# Design review: a nanobody against phosphoribosylformylglycinamidine synthase

## The starting design

The starting design is a 113-residue nanobody modelled against phosphoribosylformylglycinamidine synthase from Heliomicrobium, or possibly one domain of it. All structures and binding effects described here come from computation, and none is measured.

Target sequence: MVKAKVIITVKTGFRDPQREALEQRLRKGGEGSNPRAASSPLFTRNGSGLPAAPAIPVVPAGLRTGRYVEFLVDTDDMEAARRQAEEFCRQRLLNEVLEAFTCEIEPLSN

Starting nanobody: QVQLQESGGGLVQPGGSLRLSCAASGTTLSLNVVGWYRQAPGKERELVASINALDHILYAESVEGRFTISRDNVKNTLYLQMNSLKPEDTAMYYCRDNATGSWGQGTQVTVSS

Here is the predicted structure of the unmutated complex.
């Protein structure tokens, strides 16, 4: 048996409601903390007894979210295991119209 | 043999509501990625809403907040509740079971005054 490790994300260029909801929450929290000061070196007070300025903006560029799924595949053939794992994902776990995935096959160490 | 039968389409005014149904046999919808697609005249078929075996739901941006996909596992039936309908929602609506690659025959939705 081998382990399939799968990461599922919304395709680049498509709307990602989970990412958007997180971004909105981070902006609202950042607004209460003065987002201009948090996102600009001119407004940071880190290193001088001021509140720590994030090295990353309140909403970082390139933010993405996704799902992780892992499961065992009953075969010793790594190529067949990949095909079986990918088909399982397409049939049951994700819709490739809007989602992309990566699948890594890992031998069991025990 | 897999069979998918859509129903519930019709003619409605803008702002109206419809509920589409897709009754399935020969497949278990609760175990699969299943969804609603639509095709307007002269356009390609597009995904409207999708639900997977983990109850993860995805919507096309154009329908989010207005449409709700759901599933009745006892009846093995997929639903699409369509609210606040707009003329641009006019299309033939299809259900699909991605595990089997099967499509229904479609049900027409027409939104016009």
């Amino acid at each position: 048996m081998v382990k399939a490790k799968v990461i599922i994300t919304v395709k680049t260029g498509f709307r990602d409601p989970q990412r958007e909801a997180l971004e909105q929450r981070l902006r609202k929290g950042g607004e209460g903390s003065n987002p201009r000061a948090a996102s600009s070196p001119l407004f940071t007070r880190n290193g001088s007894g001021l509140p720590a300025a994030p090295a990353i903006p309140v909403v970082p560029a390139g933010l993405r979210t996704g799902r992780y799924v892992e499961f065992l595949v009953d075969t010793d053939d790594m190529e067949a295991a990949r095909r079986q794992a990918e088909e399982f994902c397409r049939q049951r776990l994700l819709n490739e119209v809007l989602e992309a995935f990566t699948c890594e096959i890992e031998p069991l160490s025990n | 043999q897999v069979q998918l039968q859509e129903s519930g389409g019709g003619l409605v005014q803008p702002g109206g509501s419809l509920r589409l149904s897709c009754a399935a046999s020969g497949t278990t919808l609760s175990l699969n990625v299943v969804g609603w697609y639509r095709q307007a005249p002269g356009k390609e078929r597009e995904l409207v809403a999708s639900i997977n075996a983990l109850d993860h739901i995805l919507y096309a941006e154009s329908v989010e907040g207005r449409f709700t996909i759901s599933r009745d596992n006892v009846k093995n039936t997929l639903y699409l509740q369509m609210n606040s309908l707009k003329p641009e929602d006019t299309a033939m609506y299809y259900c699909r079971d991605n595990a089997t690659g099967s499509w229904g025959q479609g049900t027409q939705v027409t939104v016009s005054s």

Residues are numbered sequentially along each chain, without an antibody numbering scheme.

The nanobody sits on the end of a target helix (Gln91 to Leu93) and the loop that follows (Leu94 to Leu98). Its CDR1 and the start of CDR2 hydrogen-bond to the helix, while its Tyr37 and Ser50 hydrogen-bond to target Asn95. Binder Leu47 and Leu58 lie against target Leu98, His56 rests on target Arg67, and framework Glu64 forms a salt bridge with target Arg15. CDR3 meets target Gln91 through Ala99.

Each variant is made from, and compared with, the working design, meaning the best one so far.

## S50A and N52K

What S50A and N52K do together is sharply reduce predicted binding. In CDR2, Ser50 hydrogen-bonds to target Asn95, and Asn52 to the backbone of target Leu93. The variant has no reliable pose. Alanine lacks the hydroxyl and lysine is much longer than asparagine, so both bonds are plausibly lost, though the two effects cannot be separated.

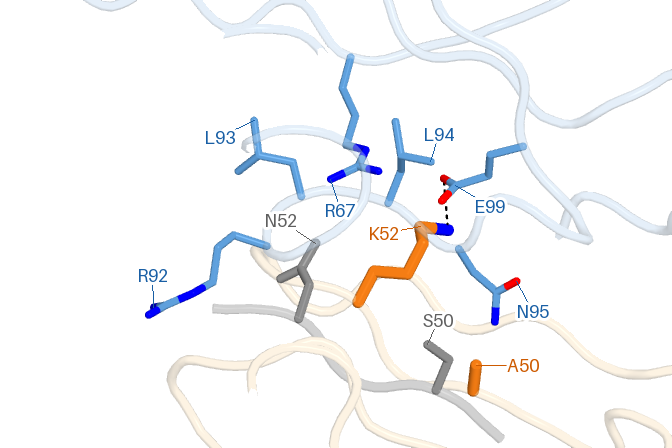
S50A and N52K near target Leu93 and Asn95, with old side chains gray, new ones orange and target residues blue. In every panel, a dashed line is a polar contact in that particular model; only those that persist from model to model count as bonds in the text.

## L58D

Predicted binding to the target under L58D is severely impaired. Leu58, in CDR2, lies against target Leu98 and Glu99, and with aspartate the binder finds no convincing placement. A short, charged side chain probably covers the leucine poorly and may repel the glutamate.

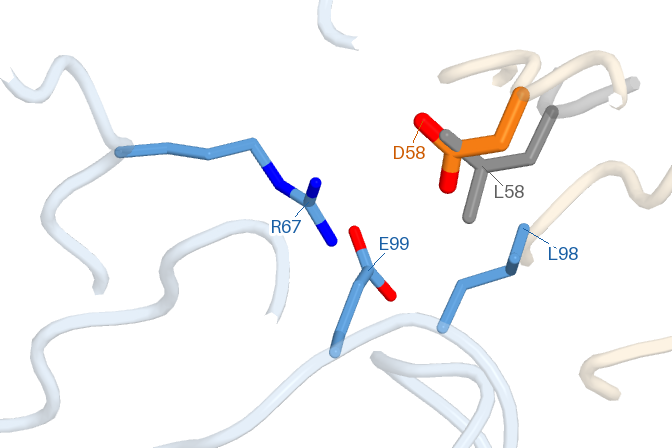
L58D beside target Arg67, Leu98 and Glu99.

## A53Y and H56D

Bearing A53Y and H56D, the binder is expected to bind far less strongly. In CDR2, Ala53 fits against target Arg92 with a hydrogen bond between their backbones, and His56 rests on target Arg67. The modelled complex becomes uncertain. Tyrosine may crowd the close backbone approach, or aspartate may fail to replace the histidine ring.

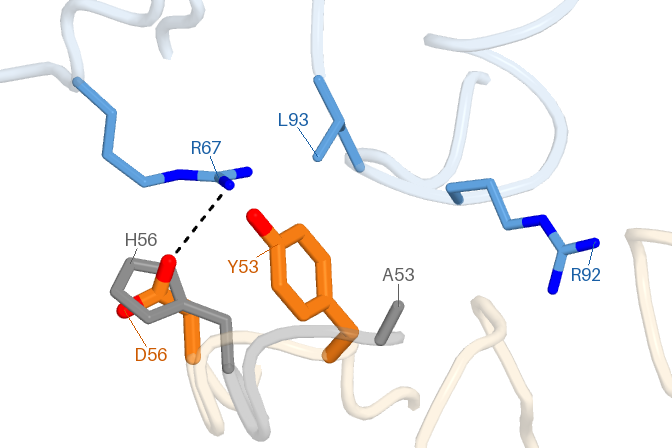
A53Y and H56D with target Arg67, Arg92 and Leu93.

## L58I

What L58I does is reduce predicted binding. No dependable pose remains to show whether isoleucine keeps the contacts with target Leu98 and Glu99. It matches leucine in size and hydrophobicity but branches nearer the backbone, which suggests that shape matters here as well as nonpolar character.

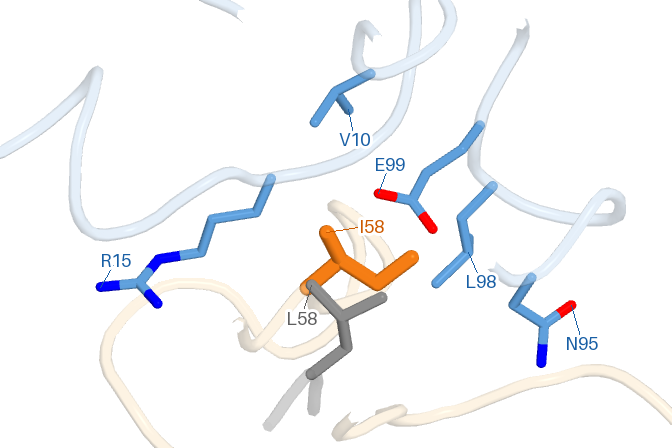
L58I among target Val10, Asn95, Leu98 and Glu99.

## A53P and Y59R

Under A53P and Y59R, computed binding is greatly impaired. Ala53 bonds to target Arg92 through its backbone, whereas Tyr59, also in CDR2, only grazes target Leu98. The variant cannot be placed with confidence. Proline restricts the backbone and has no amide hydrogen to donate, making it a reasonable suspect, but the arginine may contribute.

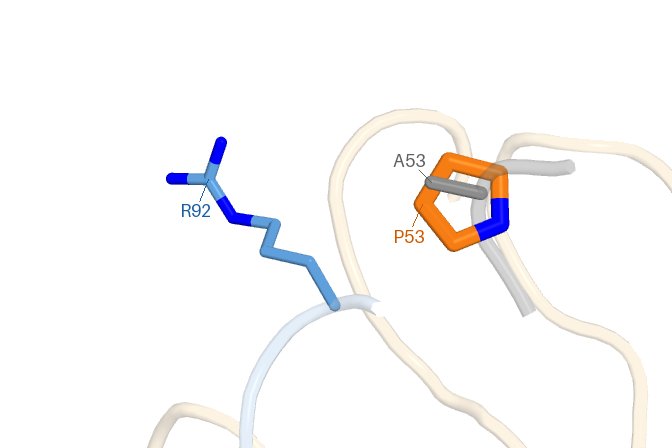
A53P next to target Arg92.

## V33T and L54R

Bearing V33T and L54R, the binder is predicted to bind much more weakly. Val33, in CDR1, nestles against target Gln91 through Asn95, and Leu54, in CDR2, covers target Leu93. No trustworthy pose emerges. Threonine adds polarity at a central position and arginine brings positive charge to an arginine-rich surface, but this pair cannot show which matters.

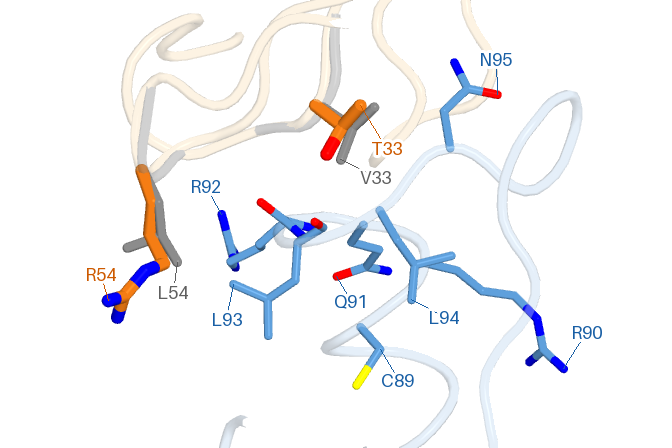
V33T and L54R by target Cys89 through Asn95, with the variant laid onto the earlier design's pose.

## L54E and G101K

What L54E and G101K do is give predicted binding a large boost. Glu54 keeps leucine's contact with target Leu93 and adds a salt bridge to target Arg67. In CDR3, Gly101 has no lasting contact, and Lys101 just brushes target Glu87. Both new charges complement their neighbours, and the salt bridge looks the likelier contributor, although the pair does not isolate it. Both replacements enter the working design.

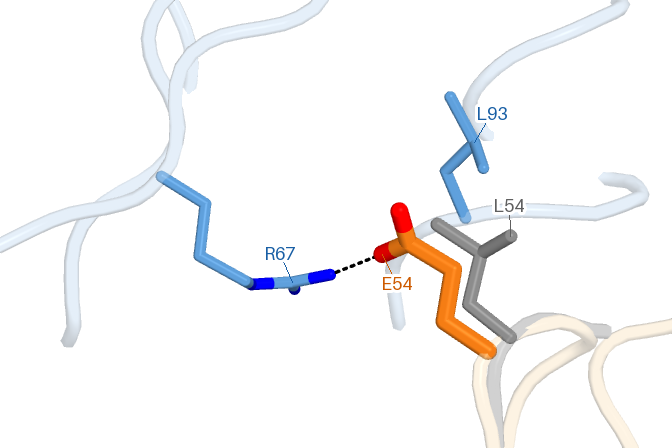
L54E with target Arg67 and Leu93.

## L31F and H56S

Modelled binding under L31F and H56S is badly impaired. Leu31, in CDR1, hydrogen-bonds to target Arg92 through its backbone, and His56 leans on target Arg67. The variant's placement is unresolved. Serine is probably too small to replace the histidine contact, though the bulkier phenylalanine could also disturb CDR1.

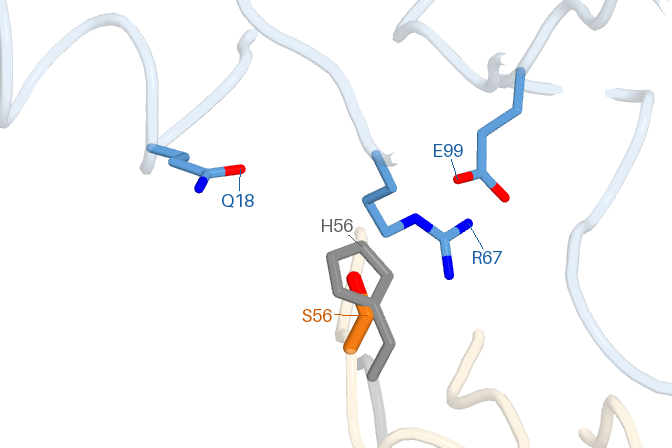
H56S near target Gln18, Arg67 and Glu99.

## E54L

Bearing E54L, the binder is expected to bind less strongly. The restored leucine still touches target Leu93, but the salt bridge to target Arg67 disappears. Because Lys101 stays in place, this variant isolates a benefit from Glu54, most likely through charge pairing. That would also fit the earlier loss with arginine here.

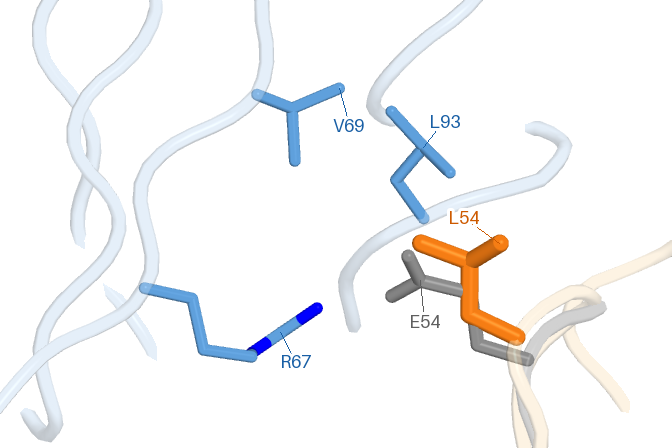
E54L beside target Arg67, Val69 and Leu93.

## N32Y and V33K

What N32Y and V33K do is cut predicted binding steeply. Asn32 hydrogen-bonds to target Arg92, and Val33 fits against the end of the helix. With both CDR1 residues enlarged, no credible pose is found. Tyrosine may lose the bond, or lysine may be too long and too charged for valine's place.

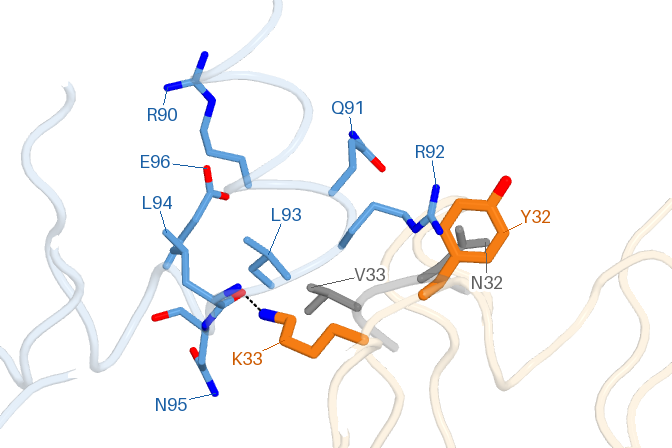
N32Y and V33K along target Arg90 through Glu96.

## V33Q

Predicted binding under V33Q is impaired. Gln33 retains the backbone bond to target Gln91 and gains a hydrogen bond to the backbone of target Leu94. However, it no longer packs against Gln91 or Leu93, and binder Ser50 loses both its bond and its packing with target Asn95. The longer side chain seems to win its new bond at the expense of the surrounding fit.

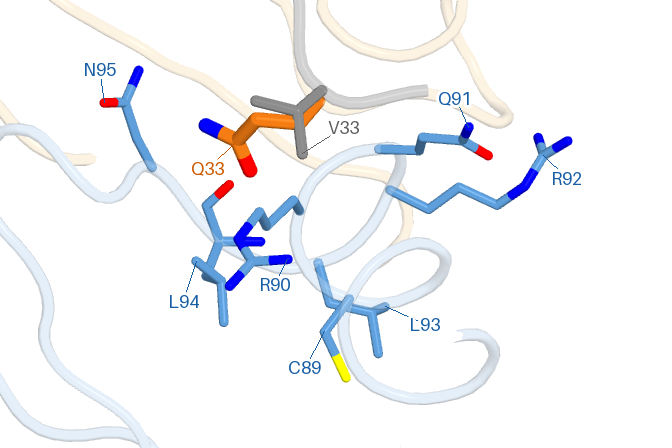
V33Q against target Cys89 through Asn95.

## S50T

Bearing S50T, the binder is predicted to bind more strongly. Like serine, threonine hydrogen-bonds to target Asn95 and sits against it, so the contacts alone do not explain the gain. The added methyl may fill a little space or steady the hydroxyl. Thr50 joins the working design.

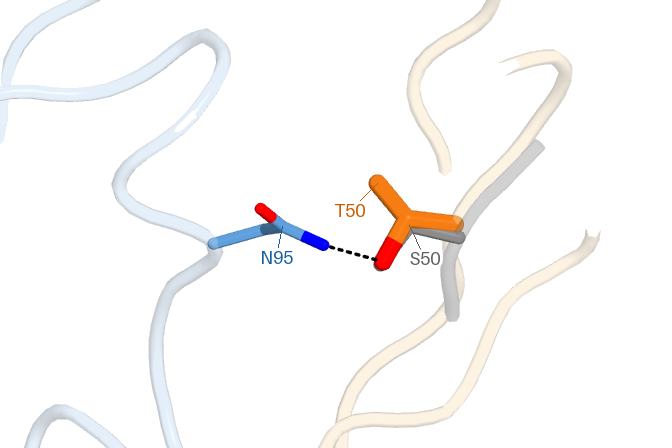
S50T next to target Asn95.

## V33T

What V33T does on its own is boost predicted binding. Threonine keeps the backbone bond to target Gln91 and the packing against Arg92, Leu94 and Asn95. It gives up packing on Gln91 and Leu93 but adds hydrogen bonds to the backbones of Arg92, Leu93 and Leu94. Helix ends expose unpaired backbone groups, and a hydroxyl on a valine-sized side chain can probably reach them without crowding.

Thr33 is carried forward. The result casts suspicion on L54R in the earlier pair, although the working design has changed since then.

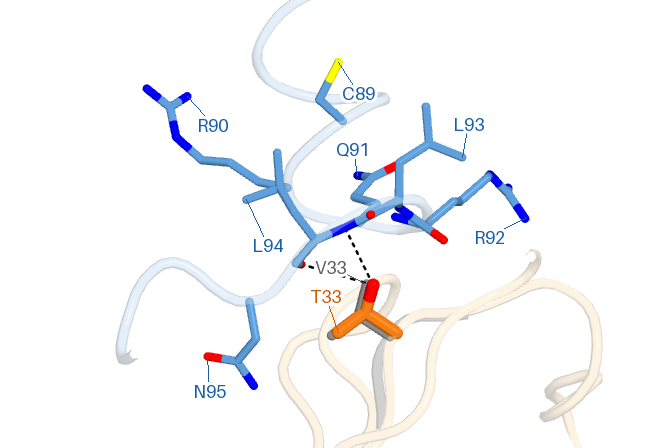
V33T alongside target Cys89 through Asn95.

## L31P

Computed binding under L31P is essentially preserved. Proline keeps the backbone hydrogen bond to target Arg92, suggesting that the contact depends little on leucine's side chain. With no clear gain, the working design retains Leu31.

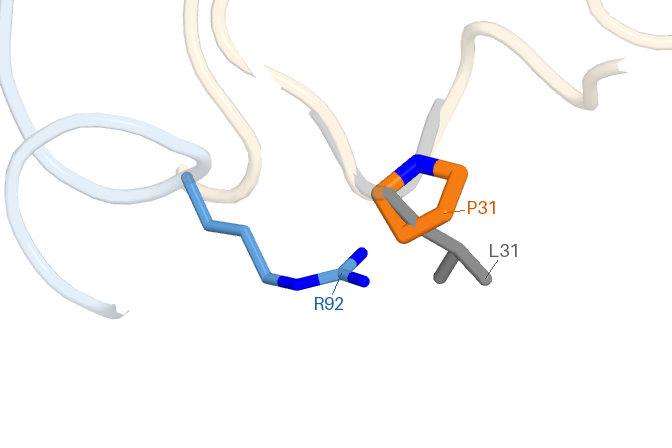
L31P near target Arg92.

## A99Q

Bearing A99Q, the binder is expected to bind with about the same strength. Gln99 rests on target Gln91, as alanine does. Binder Asn98 now also touches Gln91 and hydrogen-bonds to the backbone of target Arg90, while Lys101 forms a salt bridge with target Glu87. Why these additions bring no clear benefit is not evident from the contacts, and Ala99 stays.

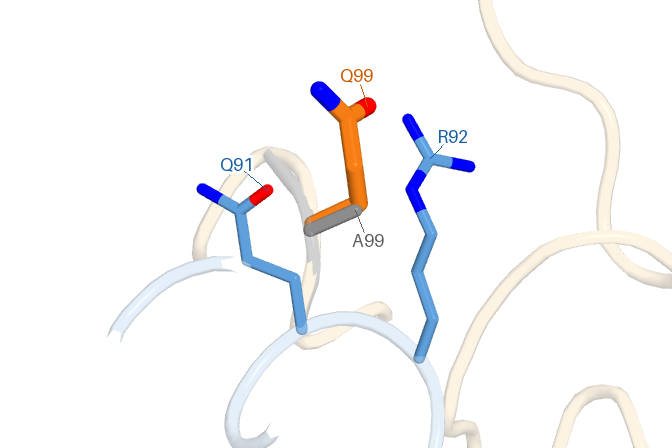
A99Q with target Gln91 and Arg92.

## H56E

What H56E does is greatly reduce predicted binding. Histidine lies against target Arg67, but glutamate holds no stable contact, and the binder adopts a different pose. An acid might seem a natural partner for arginine, yet aspartate and serine here also appear in weaker variants, each with a second replacement. The ring's packing is probably what this position needs.

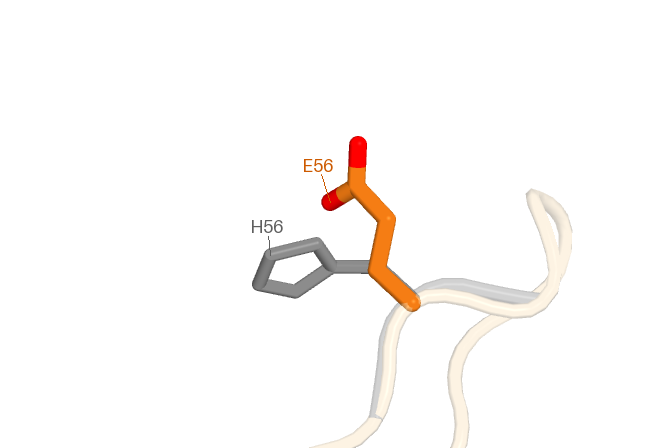
H56E with the old binder laid onto the new pose, where no target residue is close enough to be drawn.

## A99L

Predicted binding under A99L is roughly preserved. Leucine keeps the contact with target Gln91 and extends to Arg92. As with glutamine, binder Asn98 engages target Arg90 and Gln91, and Lys101 pairs with target Glu87. The extra contacts again yield no clear gain, perhaps because this edge is exposed to solvent. The working design keeps Ala99.

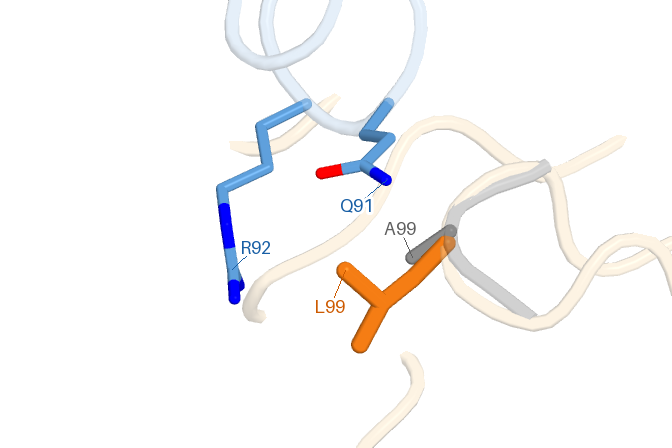
A99L with target Gln91 and Arg92.

## T33Y and A53L

Bearing T33Y and A53L, the binder is predicted to bind far less strongly. Thr33 bonds to the target backbone from Gln91 to Leu94, and Ala53 to that of Arg92. The variant has no well-defined pose. Both replacements add bulk where the chains approach closely, so either could push them apart.

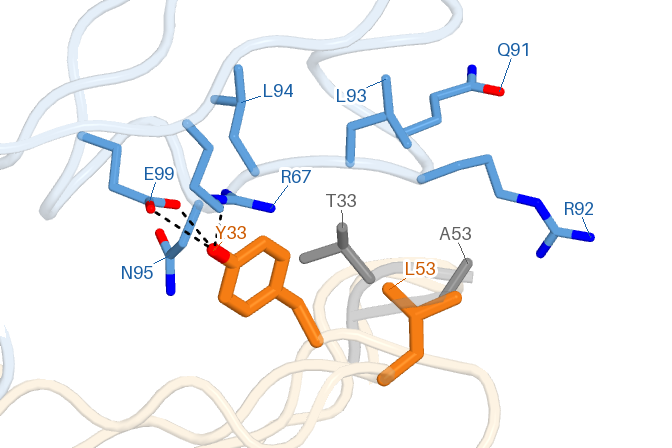
T33Y and A53L near target Arg67 and Gln91 through Asn95.

## L58W and K101Y

What L58W and K101Y do is lower predicted binding markedly. In the working design, Leu58 contacts target Val10, Leu98 and Glu99. Tryptophan keeps only Leu98 of these, reaching instead to target Phe14 and hydrogen-bonding to the backbone of Arg15. Tyr101 hydrogen-bonds to target Glu87, which lysine only skims, but binder Glu54 loses its salt bridge to target Arg67. The large ring may shift CDR2, though neither replacement is isolated.

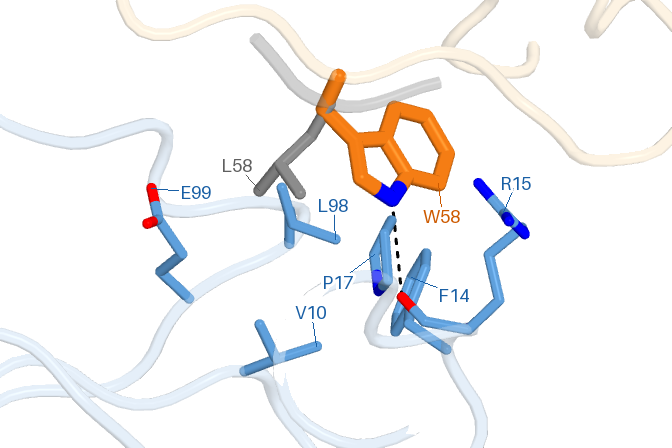
L58W among target Val10, Phe14, Arg15, Leu98 and Glu99.

## The final design

The best design overall carries V33T, S50T, L54E and G101K. Its modelled interface is confident, and its predicted binding is far stronger than that of the start.

Final nanobody: QVQLQESGGGLVQPGGSLRLSCAASGTTLSLNTVGWYRQAPGKERELVATINAEDHILYAESVEGRFTISRDNVKNTLYLQMNSLKPEDTAMYYCRDNATKSWGQGTQVTVSS

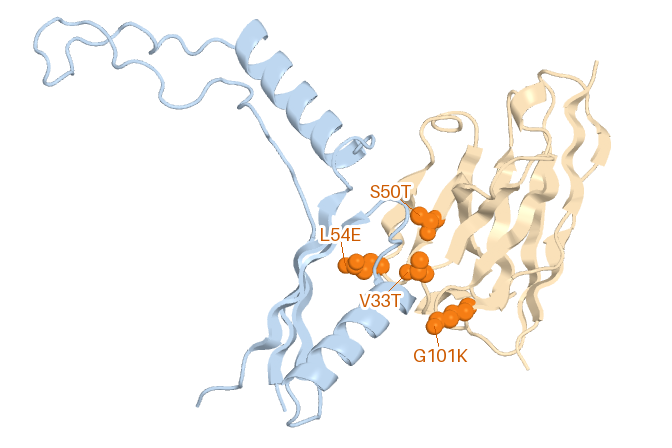
The whole final complex, with the target pale blue, the binder pale orange and side chains that differ from the start as orange spheres.

## What this target wants from a binder

The predictions favor small polar side chains against the target's helix end and following loop. Threonine suits binder position 33, where it bonds to the target backbone, and position 50, where it shares target Asn95 with Tyr37. Binder Asn32, Asn52 and Ala53 hold target Arg92 and Leu93 and are best kept, although they are only varied in pairs.

Around target Arg67, the predictions favor glutamate at binder position 54 for the salt bridge and histidine at 56 for packing. Target Leu98 is best served by leucine at binder position 58. The framework contacts, Leu47 with target Val97 and Leu98 and Glu64 with target Arg15, persist but are untested. Binder positions 31 and 99 tolerate some change without predicted gain, and the separate value of Lys101 is unsettled.

The changes to avoid, by these predictions, are long or bulky residues at 33, glutamate at 56, and aspartate or isoleucine at 58. Paired replacements also argue, less firmly, against bulk or proline at 53, arginine at 54 and tryptophan at 58. A new contact appears most useful when it leaves the neighbouring ones intact.